# Substitutions in a minibinder against penicillinase repressor

Target, penicillinase repressor: MARKKPTERLAAGEINILRLLWDLGASTLSAAHAEMVRRGEQVGYTTVQTRLERLVAKNVVTKTSDRPAKYQAAIAPDDVSGPLLDLLLERVSGAVPLFAQLIQDPALTSADLAEMKRLIAEAERNREPEAPKPEKKR

Starting binder: SFNRSFYRGRNSPLFREIERRLEEAERSGDREAASVYRSLLEILGRPKISEKTIDLLRRGINDPGVSPELKELFLTIPLLIDLAKRQQ

A model of the two together, with the target as the first chain:
Amino acid sequence: MARKKPTERLAAGEINILRLLWDLGASTLSAAHAEMVRRGEQVGYTTVQTRLERLVAKNVVTKTSDRPAKYQAAIAPDDVSGPLLDLLLERVSGAVPLFAQLIQDPALTSADLAEMKRLIAEAERNREPEAPKPEKKR
Amino acid sequence: SFNRSFYRGRNSPLFREIERRLEEAERSGDREAASVYRSLLEILGRPKISEKTIDLLRRGINDPGVSPELKELFLTIPLLIDLAKRQQ
């Protein structure tokens, strides 16, 4: 069985579920969803189902023959370094350097928080270079 | 007799991949990518990211006023930090 492990494009939400599976091991959809909710994620059952099935289609999760089926990570944490960095660079156009620096300081004061909010707002402006063309319908 | 602490985490697959990408970005003149990778090395090279900072990022994921791209960033950075920890 000459199976290569292609590097597939992975969304952040999909990698977040992979992280869950690395922690839990093989899990049913119900167990995975319950655990994400326990961790404070605001995610619906069908959203988790869709993400798991996408990961199965990408061959990075396997679905077992159990009843109910269980989902198990088929790639290791070391295999997602490139995909995660690709996500970061693909979606970011300039906000990251300052934002990333701010999260390093455990002594965040109220003033430091206000500064971080300002940097995030600035990053959003740089990301969206005025595409808001007031359109005219008709 | 090594008094100087140099982090062994710098040998992790993630750190090495970031360093490779940084060098390539600098060589090709991609200043934006280089800045991103340099900042990421700073974050990952420091063990002092408080839970409060992580919590702020996670709250941003749920903030309806935050753009989809910024939500991706709020999710992606904690994932990178977690990955770096697993490789140490």

All structures and outcomes here are computed predictions, not measurements, and real binding may differ.

## Step 1: S35N+E42R+L56Y

For S35N+E42R+L56Y, predicted binding to the target is higher, and the variant becomes the current lead. In binder helix 2, N35 and R42 give up marginal contacts with target P97 and Q101. In helix 3, Y56 keeps the leucine's packing against target L108 and L113 but loses M116. An aromatic ring may suit this hydrophobic patch, although no single substitution can be credited.

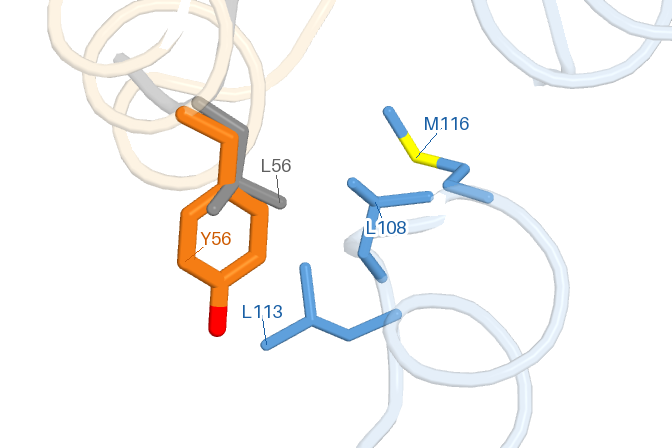
Binder L56Y beside target L108, L113 and M116, with the old side chain gray, the new one orange and target residues blue. The close-ups each come from a single predicted structure, whose polar contacts are dashed; the description keeps to bonds found in a majority of the models.

## Step 2: A33M+E69A+L79Y

Once A33M+E69A+L79Y is made, the binder is expected to grip the target far more loosely than the current lead does. In binder helix 4, A69 loses the salt bridge to target R127, and Y79 exchanges target I15 for R19. Binder M33 reaches target L89 and V96. Both the missing charge pair and the added bulk may contribute.

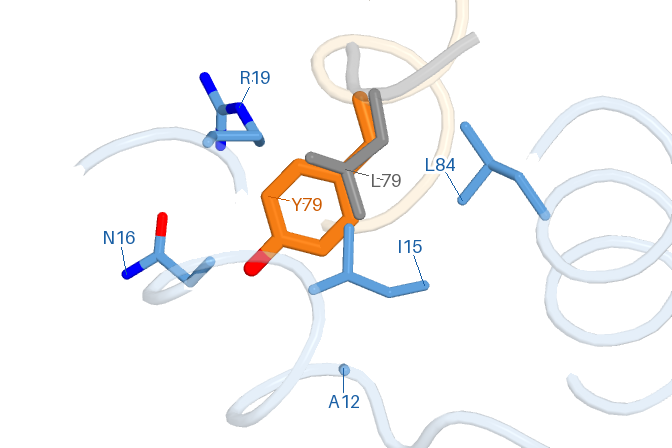
Binder L79Y with target A12, I15, N16, R19 and L84.

## Step 3: R21M+F74W+L83V

With R21M+F74W+L83V, the modelled complex is much less stable, and no reliable pose emerges. In the current lead, binder R21 in helix 1 pairs with target D86. In helix 4, binder F74 rests against target L98, L102 and I120, and binder L83 against target P77, V80 and S81. Removing the charge while resizing these hydrophobic side chains plausibly spoils the fit.

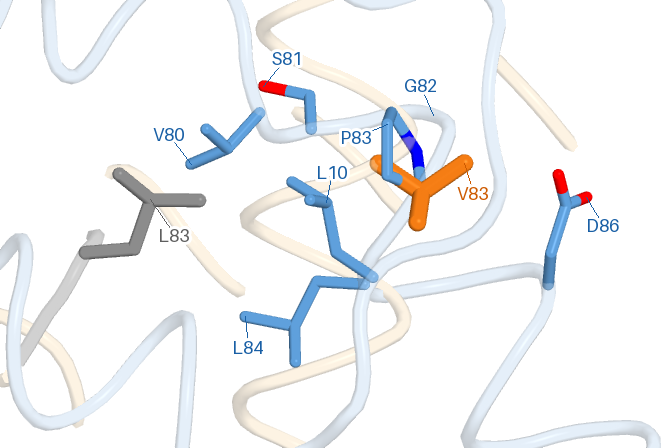
Binder L83V, laid onto the earlier design's pose, near target V80, S81 and L84.

## Step 4: F6K

The interaction made by the F6K variant is predicted to gain strength over the current lead, and K6 is carried forward with N35, R42 and Y56. Position 6 lies in a loop near the binder's N terminus, where neither side chain holds a lasting contact with the target. The contacts do not explain the gain.

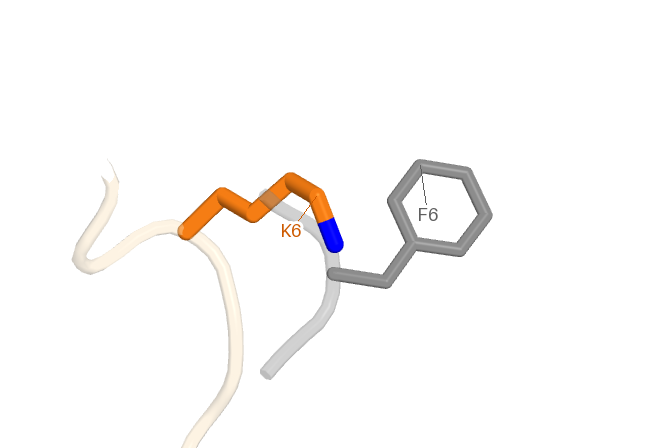
Binder F6K, with the old binder laid onto the new pose and no target residue near enough to draw.

## Step 5: T76Q

For T76Q, computed binding is much lower. Binder T76, in helix 4, sits against target L84 and L87. Glutamine leaves target L84, reaches L88 and R91, and hydrogen bonds to the L88 backbone. Despite that bond, a longer polar side chain appears poorly suited to this leucine-rich surface.

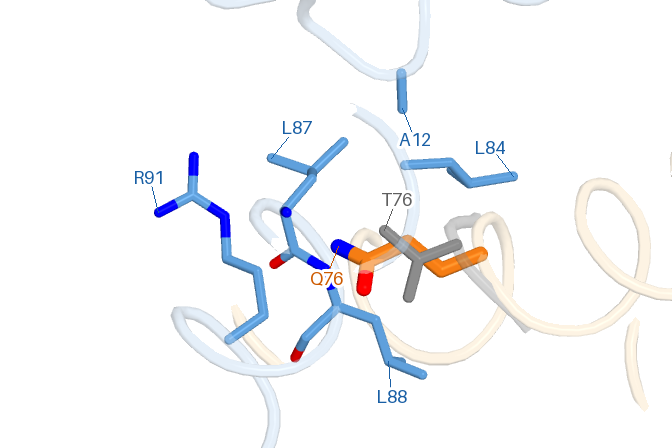
Binder T76Q with target L84, L87, L88 and R91.

## Step 6: R21H+Y37K+L73Y

Once R21H+Y37K+L73Y is made, the predicted grip is far looser than that of the current lead. Binder H21 loses the salt bridge to target D86, and binder K37 puts a charged side chain beside target L89. Binder Y73 trades target V92 for L88 and F99, and the binder shifts position. The individual effects cannot be separated.

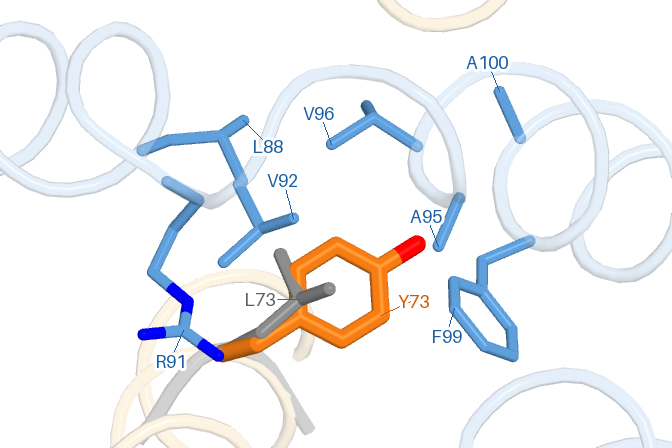
Binder L73Y with target L88, R91, V92 and F99.

## Step 7: S39V

Assuming the binder acquires S39V, the complex is expected to be much less stable. Serine in binder helix 2 only grazes target I103, whereas valine packs against it. Elsewhere, binder T76 moves from target L87 to L88. The added hydrophobic contact looks favorable, so the local chemistry does not account for the large loss.

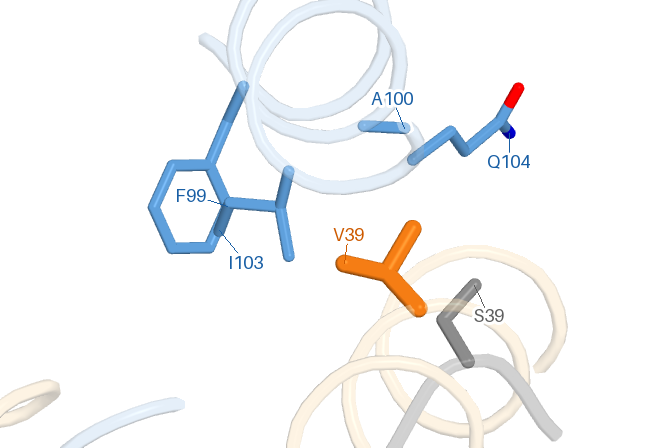
Binder S39V with target F99, A100, I103 and Q104.

## Step 8: A33L

The modelled interaction of the A33L variant loses considerable strength against the current lead. Leucine in binder helix 2 presses on target L89, which alanine hardly reaches, but binder E32 and L40 lose target V96 and F99, respectively. Extra bulk may displace this helix, which would also fit the methionine variant in step 2.

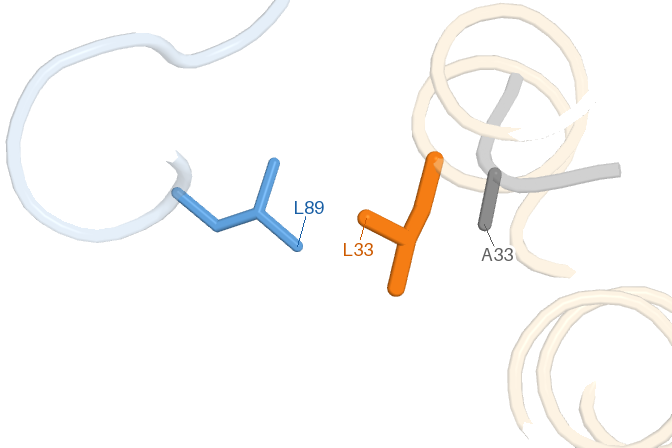
Binder A33L beside target L89.

## Step 9: L14R+K48H+L75G

For L14R+K48H+L75G, predicted binding is much lower, and the binder cannot be placed with confidence. In the current lead, binder L14 covers target S81 and L85, binder L75 meets target A12, and binder loop residue K48 brushes target D105. A charge at a hydrophobic contact and a helix-weakening glycine are both plausible causes.

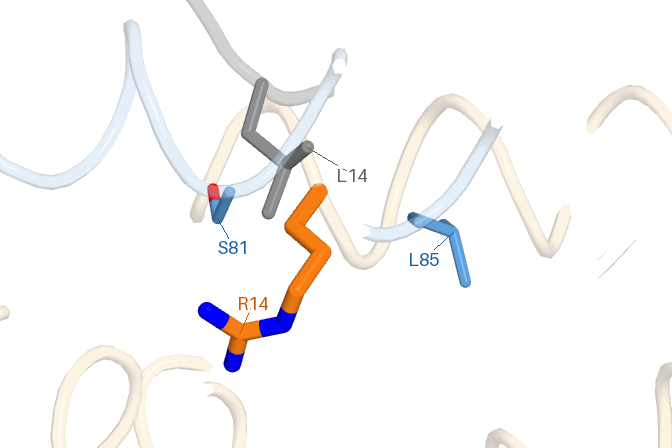
Binder L14R with target S81 and L85.

## Step 10: F2I+Y56L+T76I

Once F2I+Y56L+T76I is made, the binder is predicted to hold the target more loosely than the current lead does. Binder position 2 has no persistent contact in either form. Binder L56 keeps target L113 but loses L102 and M116, while binder I76 adds target L88. Reduced coverage at position 56 may outweigh that addition.

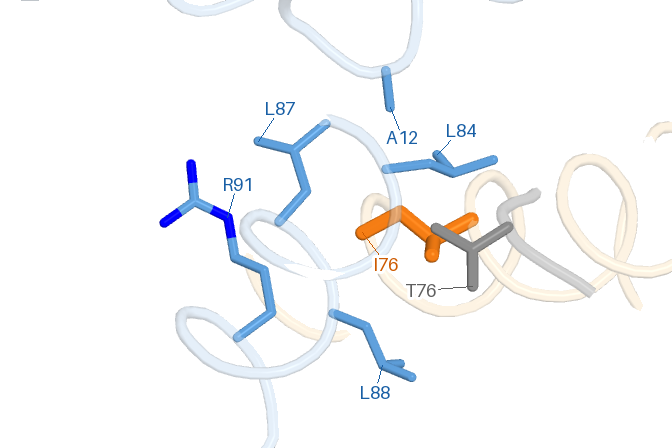
Binder T76I with target L84, L87 and L88.

## Step 11: L57I+E72Q+L79D

With L57I+E72Q+L79D, the computed complex is far less stable. Binder I57 loses target L102, and binder Q72 replaces a salt bridge to target R91 with hydrogen bonds. Binder D79 pairs with target R19 but leaves A12, I15 and N16. The new charge pair apparently cannot make up for the lost packing and salt bridge.

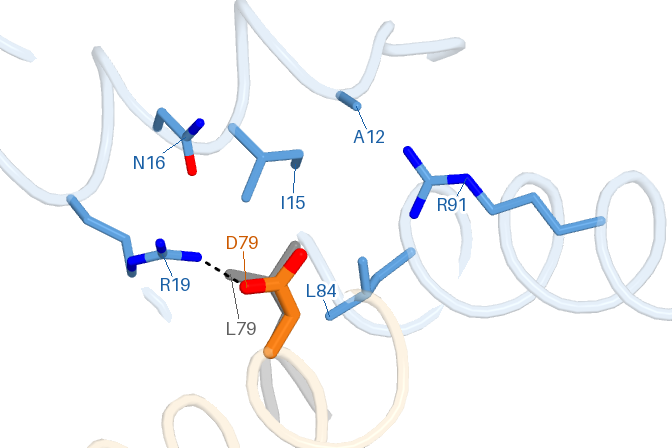
Binder L79D with target A12, I15, N16, R19 and L84.

## Step 12: D82N

The interaction made by the D82N variant is predicted to be much weaker than that of the current lead. Binder D82, in helix 4, lies against target R19. Asparagine only skims target R19 and D23, and the binder settles differently. Since the two side chains are similar in size, the negative charge near the arginine probably matters.

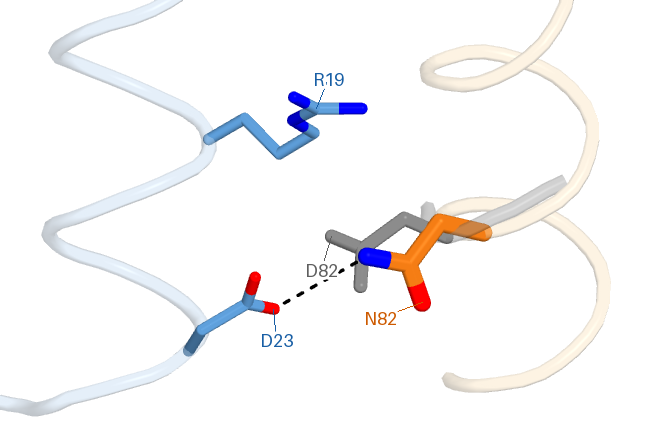
Binder D82N with target R19 and D23.

## Step 13: L75W+L79Y+D82Y

For L75W+L79Y+D82Y, expected binding is far lower, with no dependable arrangement of the complex. The original residues line one face of binder helix 4 and together contact target A12, I15, N16, R19 and L84. Three large aromatic side chains may overcrowd this surface, and the charge at position 82 is again removed.

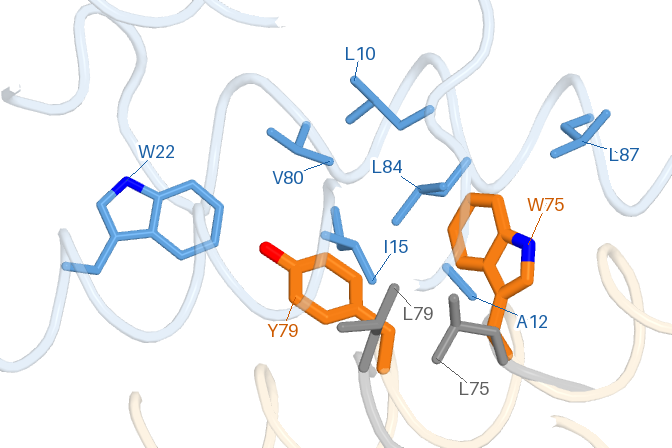
Binder L75W+L79Y with target A12, I15, L84 and L87.

## Step 14: K6F+R42E+Y56L

Once K6F+R42E+Y56L is made, the modelled grip is much looser than that of the current lead. These reversions leave only S35N in place. Binder L56 loses target L102, binder E42 grazes target Q104, and binder F6 has no stable contact. The result supports keeping K6, R42 and Y56 as a group.

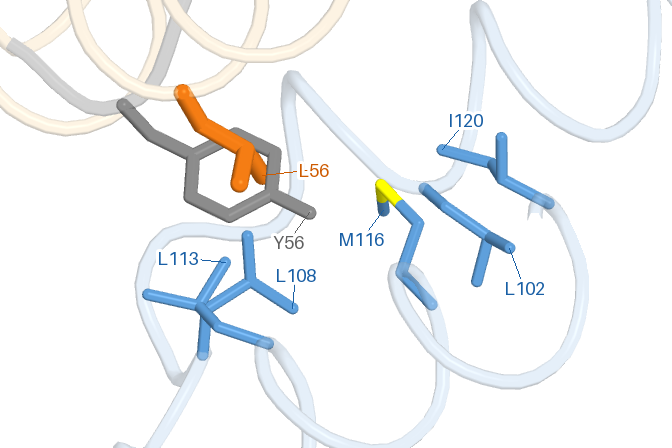
Binder Y56L with target L102, L108, L113 and M116.

## Step 15: S50F

Assuming the binder acquires S50F, the complex is predicted to be less stable. Binder S50, in the loop before helix 3, hydrogen bonds to target D105 through both backbone and side chain. Phenylalanine lacks the hydroxyl and finds no lasting partner, and the pose changes. These bonds may help to position the binder.

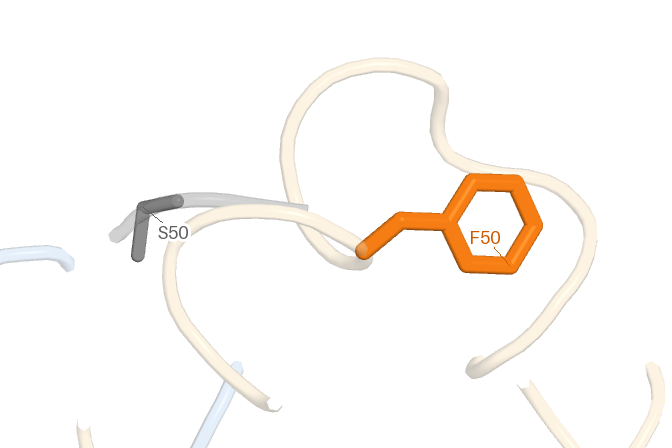
Binder S50F, with the old binder laid onto the new pose and no target residue near enough to draw.

## Step 16: I18A

The computed interaction of the I18A variant loses strength against the current lead. Both side chains contact target L85 from binder helix 1, but packing rearranges elsewhere: binder L40 loses target F99, and binder T76 loses target L84. The larger isoleucine may help support the neighboring helices.

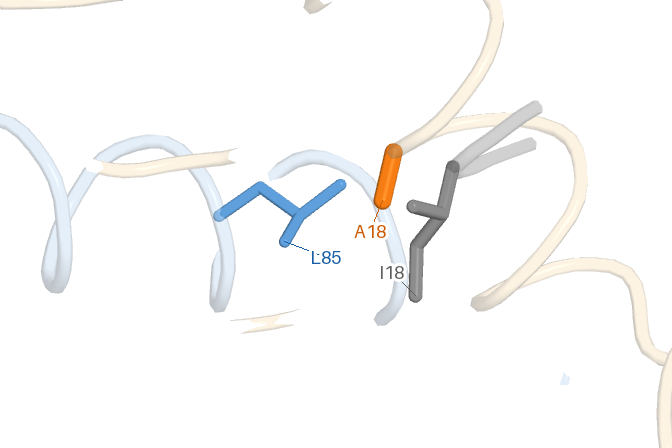
Binder I18A beside target L85.

## Step 17: L75I

For L75I, predicted binding is lower. Isoleucine in binder helix 4 keeps the contact with target A12, but binder E72 and T76 both lose target L87, while binder T76 and L80 gain target L88. Branching close to the backbone may alter how the helix sits.

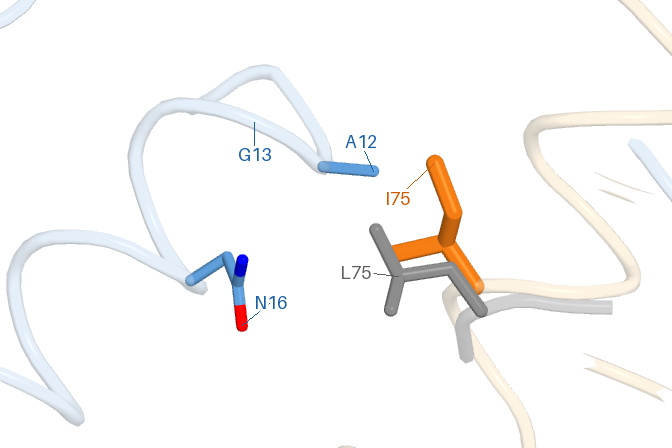
Binder L75I with target A12, G13 and N16.

## Final design

The best design carries F6K+S35N+E42R+L56Y, from steps 1 and 4. It is predicted to bind far better than the starting binder, and its interface is modelled with confidence.

Final binder: SFNRSKYRGRNSPLFREIERRLEEAERSGDREAANVYRSLLRILGRPKISEKTIDYLRRGINDPGVSPELKELFLTIPLLIDLAKRQQ

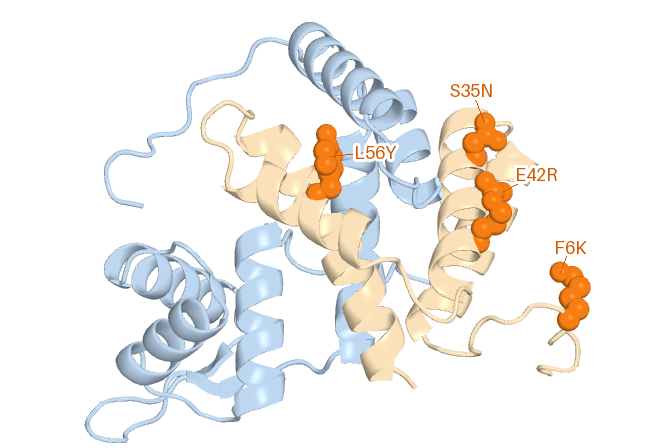
The final complex, with the target pale blue, the binder pale orange and side chains that differ from the start as orange spheres.

## What the target favors

The predictions favor a hydrophobic binder surface with closely matched side-chain sizes. Binder helix 4 carries much of the interface, with F74 against target L98, L102 and I120, compact T76 against target L84 and L87, and leucines 75 and 79 around target A12. Binder L14 and I18 cover target L85, and the favored designs have aromatic Y56, which finally rests on target L102, L113 and M116.

Around this surface, the predictions favor complementary polar groups. Single substitutions support an acidic binder residue 82 beside target R19 and a hydrogen-bonding residue 50 beside target D105. Binder R21, E69 and E72 form salt bridges with target D86, R127 and R91, respectively, although each is tested only in combination. Lysine is preferred to phenylalanine at binder position 6, for reasons the contacts do not reveal.

The predictions disfavor enlarging binder A33, S39 or T76, shrinking I18, replacing L75 even with its isomer, and loading helix 4 with larger aromatic residues. A new local contact is a poor guide on its own, because it often comes with losses elsewhere in the interface.